The target is a Bacteroidota protein annotated as "Nucleoside-diphosphate sugar".

Target sequence: MNESTTKTALVFGASGLIGKFLSEQLISDPRYSKVVIFVREKLHVASPSIEQIIFNPEKFDEIENLFNRSHVFCCIGSTRKKAGSNEKFFKIDHDLVERIAQNAARNKAEAFVVVSSVGASADSGNFYLRTKGLMELSIKTFQFSNISIMRPSILLGMRSESRFLENIGKQIAVLTSPLMVGKFRKYKPIHAADVAKAMIIAAFKGKGIFVYESDEIDQLAKNTI

Starting minibinder sequence: SLEAMLKRLDADQLEALDAFVQAMLDQVIRKMKASGKDSPASRRARSNLRNLIKIIQELIDQQ

Here is the predicted structure of the unmutated complex.
Amino acid sequence: MNESTTKTALVFGASGLIGKFLSEQLISDPRYSKVVIFVREKLHVASPSIEQIIFNPEKFDEIENLFNRSHVFCCIGSTRKKAGSNEKFFKIDHDLVERIAQNAARNKAEAFVVVSSVGASADSGNFYLRTKGLMELSIKTFQFSNISIMRPSILLGMRSESRFLENIGKQIAVLTSPLMVGKFRKYKPIHAADVAKAMIIAAFKGKGIFVYESDEIDQLAKNTI
Amino acid sequence: SLEAMLKRLDADQLEALDAFVQAMLDQVIRKMKASGKDSPASRRARSNLRNLIKIIQELIDQQ
């Protein structure tokens, strides 16, 4: 592959579970000649091809030249407890993501692929899900050729805990039976590596705004070219 | 038991599960409102999910 047929991948939230799998998959993907991860502190990475930038969210002018024709992957996510308050959680999971999308669109990034959550809705009674829903509405207002929103269910990251979390999910599903017949597939736990794979595939799906429920993420990851 | 299994989860896993159960509760509520019926099954599901959310949030607070 030559430089005229390849892309730059820009990854925010690279230290998280999905972001780690995504960064590894991107560096092995011949469609990307450059992979840049934005971090709070340097990570240990195996490949010299990965560029790490210590990112200051107040200084987008320092990185704005990277966005042109790039694919932006946003795996930013926090928890209310980790953030310390609902207000601080919102500043990360909505406001920071919005500012990344705004700057990426202003600087002509081609695709914006973001991790949301199953159940994300601006009218949810749960603050976490409402924050994710509001974030989704906001990023849909920016100008990209491709906007792809991933709504994963419970993430699996290690083989040994996958079966345990699946059993928890099954027991929870019993609490809603029979009401959720036919709707349960989007609530099935999903491996973070499959979410990462689906994000890459989604970036190449062409023009549009795409929202992928967790079962559709799984289908993307398994039905690749 | 489910509560015993939940006690083995870390704070990040518990917060993800909290959001997951709230998403299921939202879906049950939306189906009830769309049908105009508050069936016994709907009431049981909502009660069960709300109780589960309380357990998860207590475990998060213990972290």

All structures and binding outcomes described here were computed, and none was checked by experiment.

## Mutant 1: positions 20 and 31

The binder received F to Y at position 20 and K to D at position 31, both in helix 2, and predicted affinity rose. Y20 kept the old ring's contacts with the target's I154, I172 and Y187 and added a hydrogen bond to the Y187 backbone. K31 had only grazed the target's L179 and K183, whereas D31 formed a salt bridge with K183, turning like charges into opposite ones. Either replacement could explain the gain. Both were carried forward, making this mutant the incumbent, the best design so far.

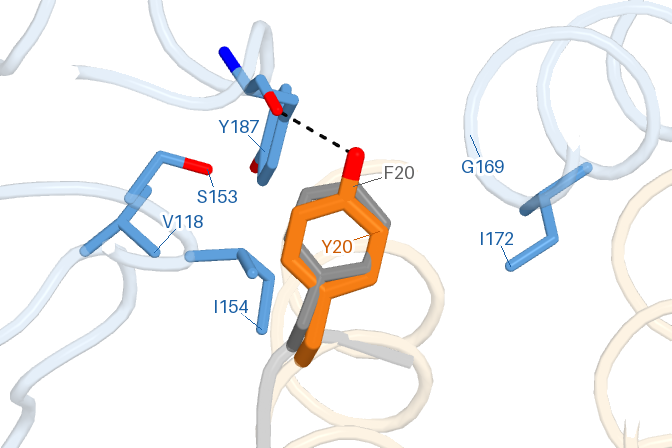
F to Y at position 20, with the old side chain gray, the new one orange and target residues, including I154, I172 and Y187, blue. The close-ups each come from a single predicted structure, whose polar contacts are dashed; a bond that most other predictions lack is treated as absent in the text.

## Mutant 2: positions 5 and 10

With M to L at position 5 and D to S at position 10, the mutant scored about level with the incumbent and was not kept. In helix 1, M5 had lain against the target's F164, N167 and I168. Leucine retained the hydrophobic partners, F164 and I168, which may have been sufficient. Position 10, in a binder loop, had no lasting contact with either side chain.

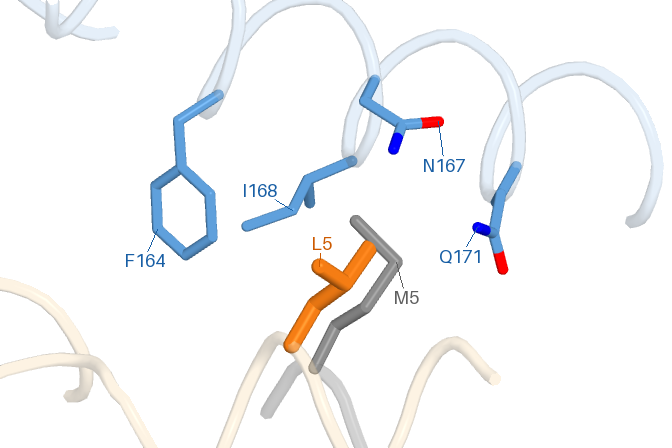
M to L at position 5, beside target residues F164, N167, I168 and Q171.

## Mutant 3: positions 8 and 18

R to K at position 8 and D to K at position 18 left predicted affinity essentially unchanged, so the incumbent stayed. K8 rested on the target's F164 as arginine had, and position 18 only brushed the target's N126 with either charge. Elsewhere, binder L6 lost target I168, and binder E15 lost its hydrogen bonds to the target backbone at R80 and K81, suggesting that these contacts were dispensable.

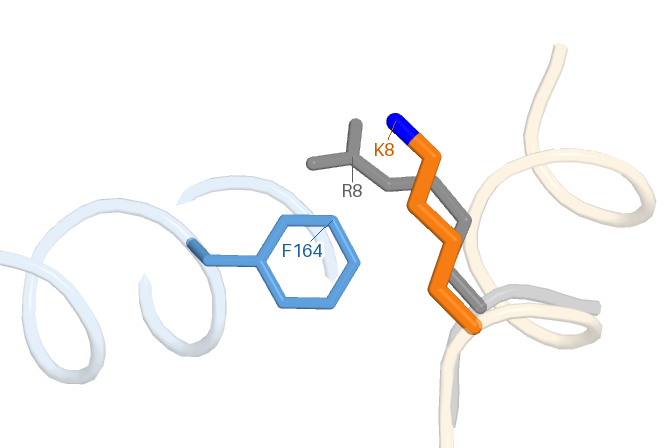
R to K at position 8, beside target residue F164.

## Mutant 4: positions 2 and 15

Combining L to E at position 2 with E to R at position 15 gave a poorer predicted binder. L2 had leaned on the target's Q171, while E2 merely skimmed its L175, and binder L6 lost target I168. R15 still touched the target's R80 but lacked glutamate's hydrogen bonds to the backbone there. Placing a positive charge near target R80 and K81 may have hurt, as may losing the leucine.

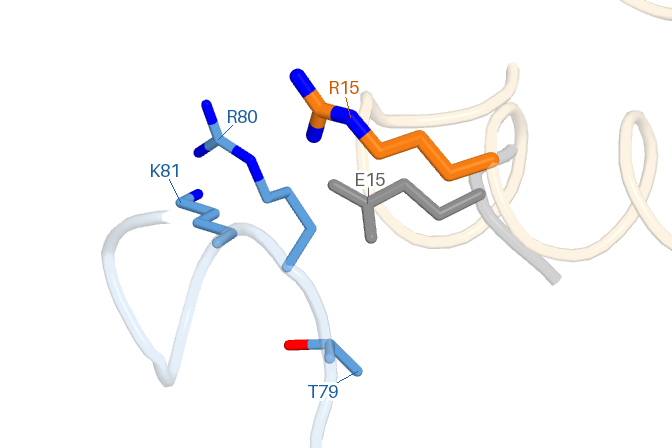
E to R at position 15, with target residues T79, R80 and K81.

## Mutant 5: position 26

The single replacement D to N at position 26 was predicted to destabilize the complex. D26 had hydrogen-bonded to S124 in a target loop, but asparagine hardly reached it, and binder Q27 also lost its packing against target M180. Because the two side chains are nearly the same size, the likely difference is that a charged carboxylate accepts this hydrogen bond better than a neutral amide.

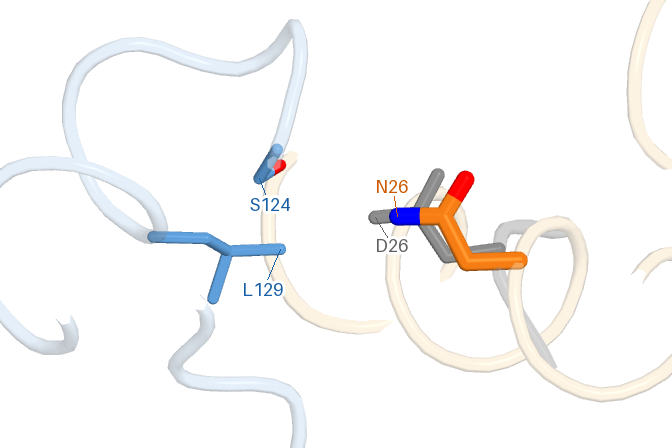
D to N at position 26, near target residues S124 and L129.

## Mutant 6: positions 18 and 45

Predicted affinity fell with D to S at position 18 and A to E at position 45. Position 18 remained at the fringe of the target's N126. In helix 3, A45 had lightly touched the target's L175, T176 and L179; glutamate pressed against T176 and hydrogen-bonded to the neighbouring S177 backbone, while binder L6 lost target I168. The cost of bringing a charge into this largely nonpolar patch may have outweighed the new bond.

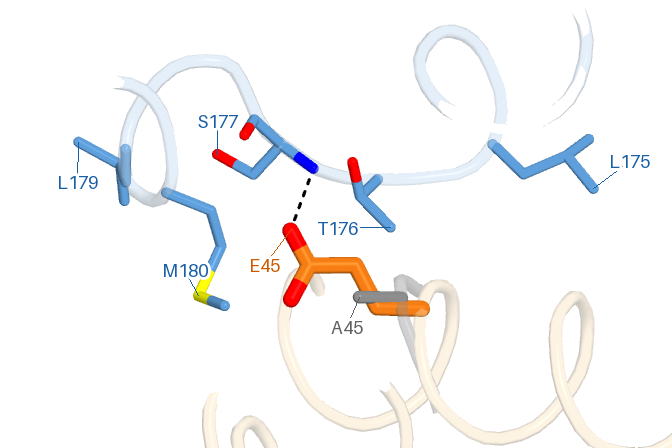
A to E at position 45, among target residues L175, T176, S177 and L179.

## Mutant 7: position 19

A mutant carrying only A to F at position 19 was expected to be a weaker binder. Alanine had nestled against the target's Y128 and L129, whereas phenylalanine kept only Y128. The ring was probably too large for the space that a methyl group filled, so its extra hydrophobic surface brought no benefit.

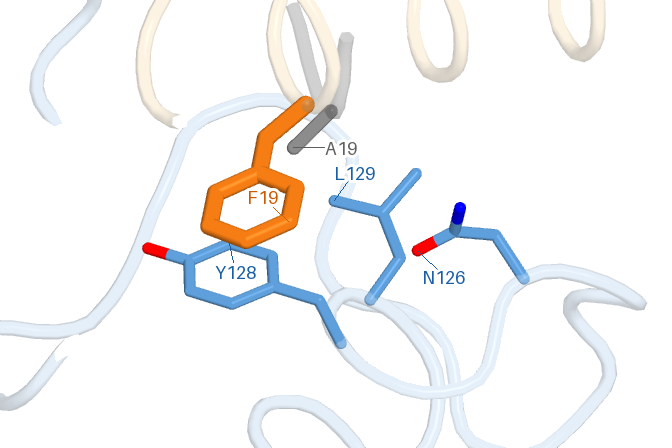
A to F at position 19, facing target residues N126, Y128 and L129.

## Mutant 8: position 31

D to L at position 31 made no appreciable difference to predicted affinity, and D31 was retained. Leucine exchanged the salt bridge with the target's K183 for packing against the same residue, whose long side chain is partly nonpolar. The salt bridge therefore seemed replaceable, a reason for caution in crediting it with the gain in mutant 1.

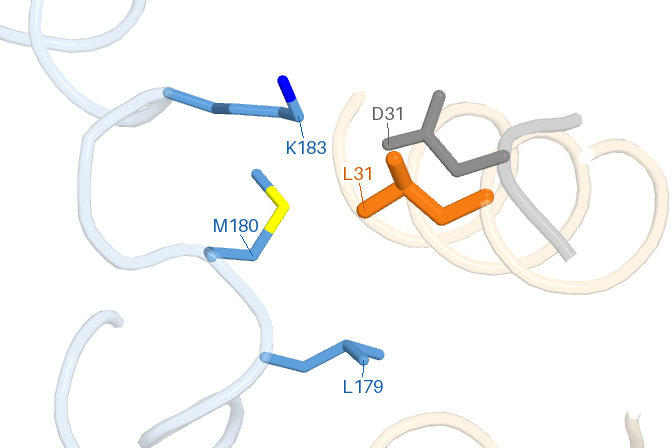
D to L at position 31, with target residues L179, M180 and K183.

## Mutant 9: positions 18 and 19

The pairing of D to K at position 18 and A to T at position 19 scored below the incumbent. K18 lost a faint contact with the target's N126, T19 still met the target's Y128 and L129, and binder E15 lost its hydrogen bonds to the target backbone. Mutant 3 had tolerated both K18 and the loss of those bonds, so suspicion falls on threonine, which is branched and more polar than alanine.

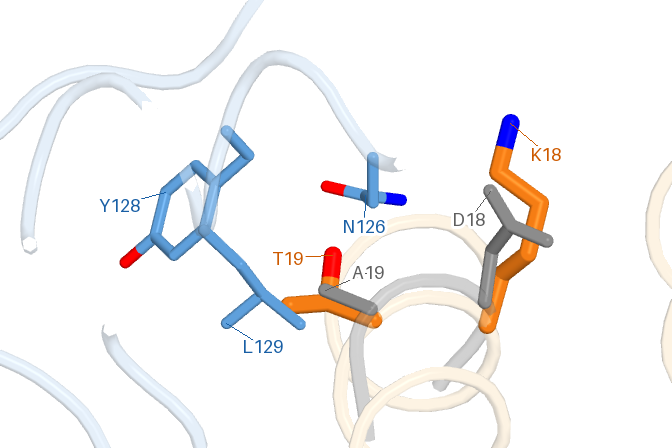
A to T at position 19 and D to K at position 18, near target residues N126, Y128 and L129.

## Mutant 10: positions 5 and 22

M to I at position 5, together with Q to I at position 22, produced a poorer predicted binder. I5 held the target's F164 and I168 but not N167, and I22 held the target's N126 but not L129. Leucine at position 5 had shed the same contact harmlessly, which hints that the shorter, branched side chain at position 22 was the problem, although neither replacement was tested alone.

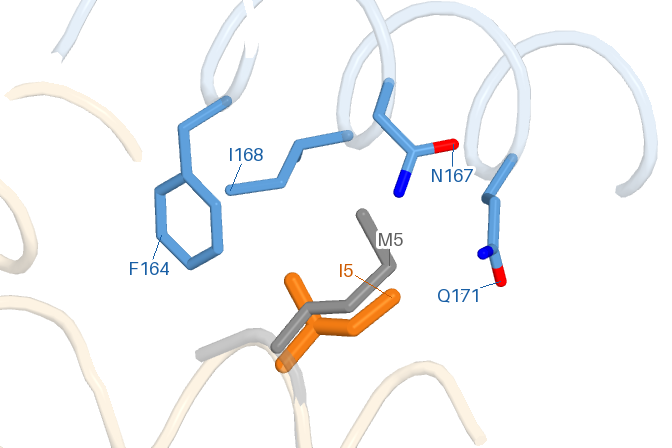
M to I at position 5, beside target residues F164, N167 and I168.

## Mutant 11: positions 1 and 27

After S to Y at position 1 and Q to V at position 27, predicted affinity fell sharply. Position 1 gave up only a glancing contact with the target's Q171. In the incumbent, Q27 both lay against the target's M180 and hydrogen-bonded to its K186. Valine preserved the packing but had no polar tip to make the bond, a plausible cause of the drop, though the tyrosine may have contributed.

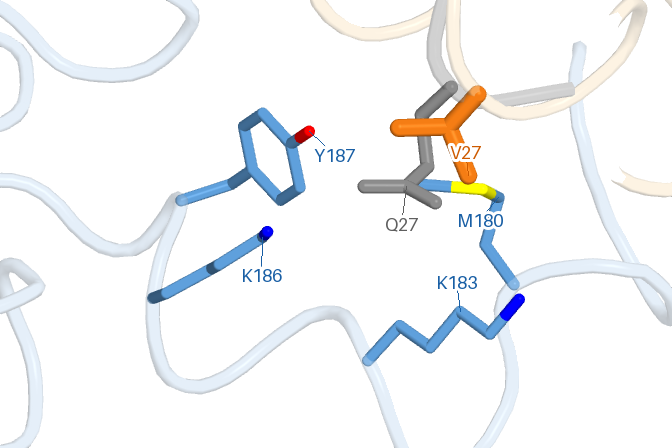
Q to V at position 27, among target residues M180, K183, K186 and Y187.

## Mutant 12: position 49

L to D at position 49 was predicted to leave the complex about as stable as before, and was not adopted. Leucine had sat against the target's T176, which aspartate scarcely touched. Binder V21 gained contact with target I172, while binder M24 lost target F184 and binder N48 lost a hydrogen bond to the target's L175 backbone. These shifts do not readily explain why so drastic a chemical change was tolerated.

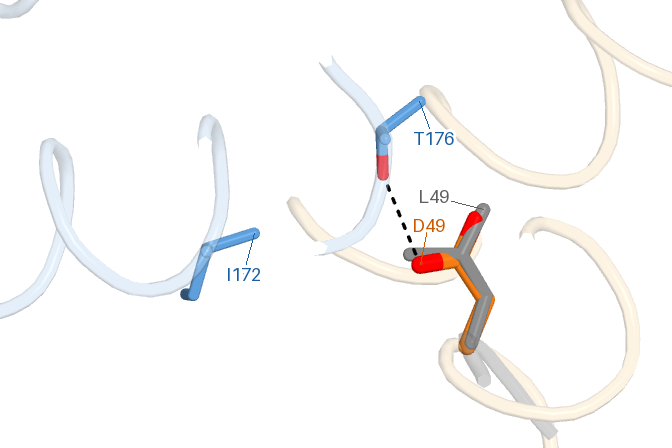
L to D at position 49, near target residues I172 and T176.

## Mutant 13: positions 8 and 23

With R to M at position 8 and A to Q at position 23, the mutant scored far below the incumbent. M8 stayed on the target's F164. The backbone of A23 had hydrogen-bonded to the target's Y187; glutamine instead pressed against target G119 and Y187. Hydrogen bonds from binder Q13 and Q27 to target E161 and K186, respectively, also vanished, as did binder L6's contact with target I168. The longer side chain at position 23 may have wedged the surfaces apart.

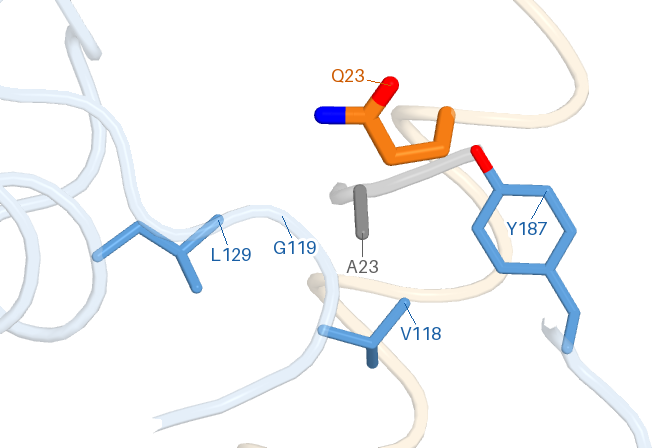
A to Q at position 23, with target residues V118, G119, L129 and Y187.

## Mutant 14: position 24

M to I at position 24 was predicted to stabilize the complex, and this mutant became the incumbent. Methionine had contacted the target's I172, F184 and Y187, while isoleucine kept just the aromatic partners, so the contacts alone do not explain the gain. Possibly the compact, less flexible side chain fitted those rings better or lost less freedom on binding.

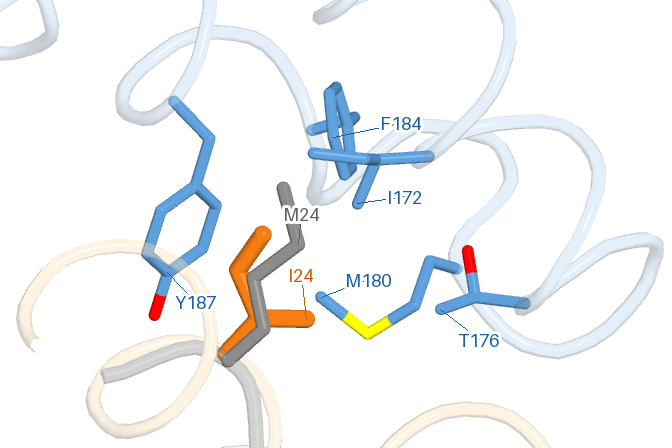
M to I at position 24, among target residues I172, F184 and Y187.

## Mutant 15: positions 8 and 44

R to H at position 8 and R to M at position 44 yielded a comparable predicted binder, leaving the new incumbent in place. Histidine maintained contact with the target's F164, as had every side chain tried at position 8. Position 44 made no persistent contact before or after, and binder L52 lost target L175 at no evident cost.

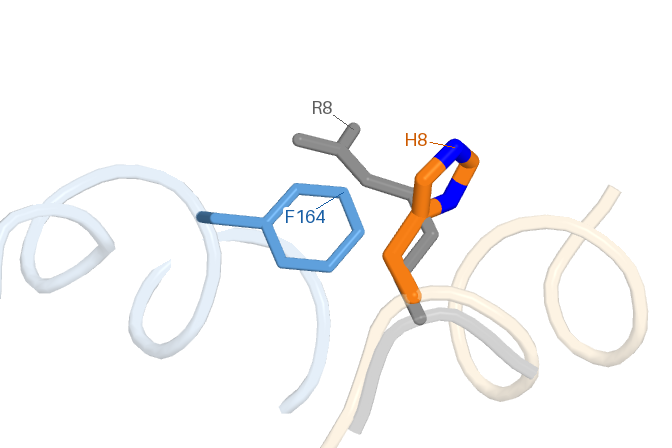
R to H at position 8, beside target residue F164.

## Mutant 16: positions 2 and 19

The mutant with L to D at position 2 and A to E at position 19 was expected to be a weaker binder. D2 abandoned leucine's contacts with the target's I168 and Q171, and E19 kept the target's Y128 but lost L129. Binder M5, L9 and L52 also lost packing, although binder L17 and A23 picked up target I154 and V118, respectively. Both replacements put a charge where a nonpolar side chain had fitted, so either could be responsible.

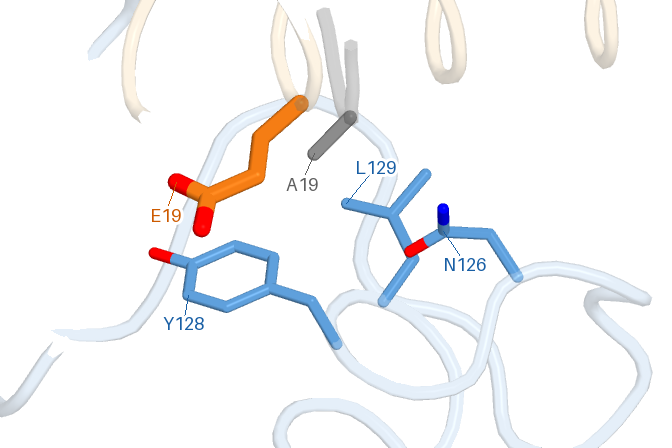
A to E at position 19, facing target residues N126, Y128 and L129.

## Mutant 17: positions 19 and 27

A to L at position 19 plus Q to A at position 27 made a much poorer predicted binder. L19 lost the target's L129, as phenylalanine and glutamate had. A27 forfeited glutamine's hydrogen bonds to target K186 and Y187 and was left only skimming M180 and Y187. Binder A11 and D12 also lost contacts with target T79, K81 and K82. Alongside mutant 11, this suggested an important role for Q27, though it was never replaced alone.

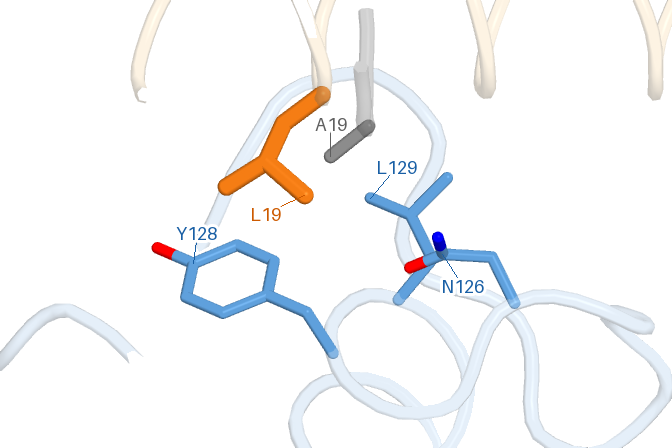
A to L at position 19, facing target residues N126, Y128 and L129.

## Mutant 18: positions 16 and 17

With A to L at position 16 and L to I at position 17, the mutant scored above the incumbent, and both replacements were kept. A16 had made no lasting contact, whereas leucine reached the target's T79 and Y128. Next door, position 17 switched from target I168 to I154. Filling unused space beside Y128 is an appealing explanation, but the two contributions cannot be separated.

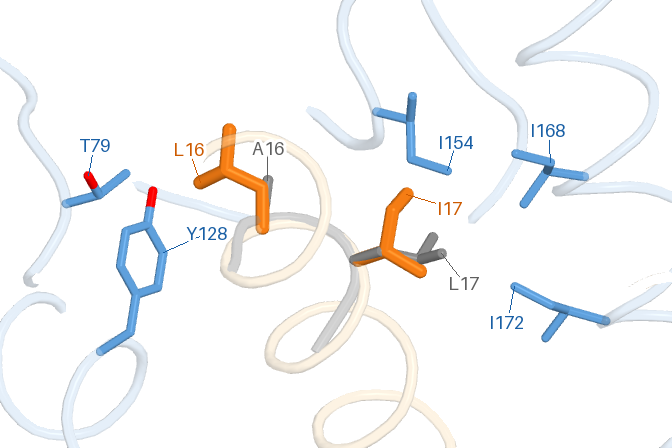
A to L at position 16 and L to I at position 17, with target residues T79, Y128, I154 and I168.

## What the predictions favor

Mutant 18 was the best design overall and a far better predicted binder than the start, from which it differed by carrying L16, I17, Y20, I24 and D31.

Final sequence: SLEAMLKRLDADQLELIDAYVQAILDQVIRDMKASGKDSPASRRARSNLRNLIKIIQELIDQQ

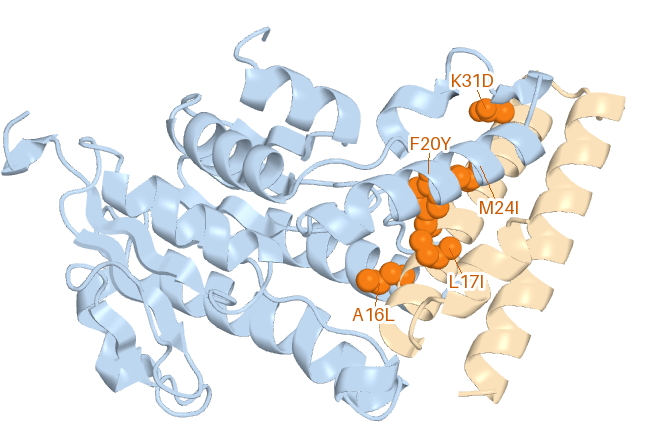
The whole final complex, with the target pale blue, the binder pale orange and side chains that differ from the start as orange spheres.

The predictions favor an interface carried mainly by binder helix 2. Its hydrophobic centre has leucine at position 16 against target T79 and Y128, isoleucine at 17 against target I154, and isoleucine at 24 against target F184 and Y187. Tyrosine at 20 combines packing with a hydrogen bond to the target backbone. Further along, polar side chains appear to suit the site: glutamine at 22 beside target N126 and L129, aspartate at 26 bonded to target S124, and especially glutamine at 27 bonded to target K186. Position 31 can meet target K183 with either aspartate or leucine.

The flanking helices add mostly nonpolar support. Binder L2, M5 and the loop residue L9 cover the target helix around F164 and I168, while helix 3 lies along target I172 to L179. Binder positions 8, 10, 18, 44 and 49 showed room for variation.

The predictions argue against enlarging the alanine at position 19 or replacing the aspartate at 26 with its neutral amide. On the less direct evidence of paired replacements, they also disfavor a long side chain at 23, shorter ones at 22 and 27, acidic residues at 2 and 45, and a positive charge at 15.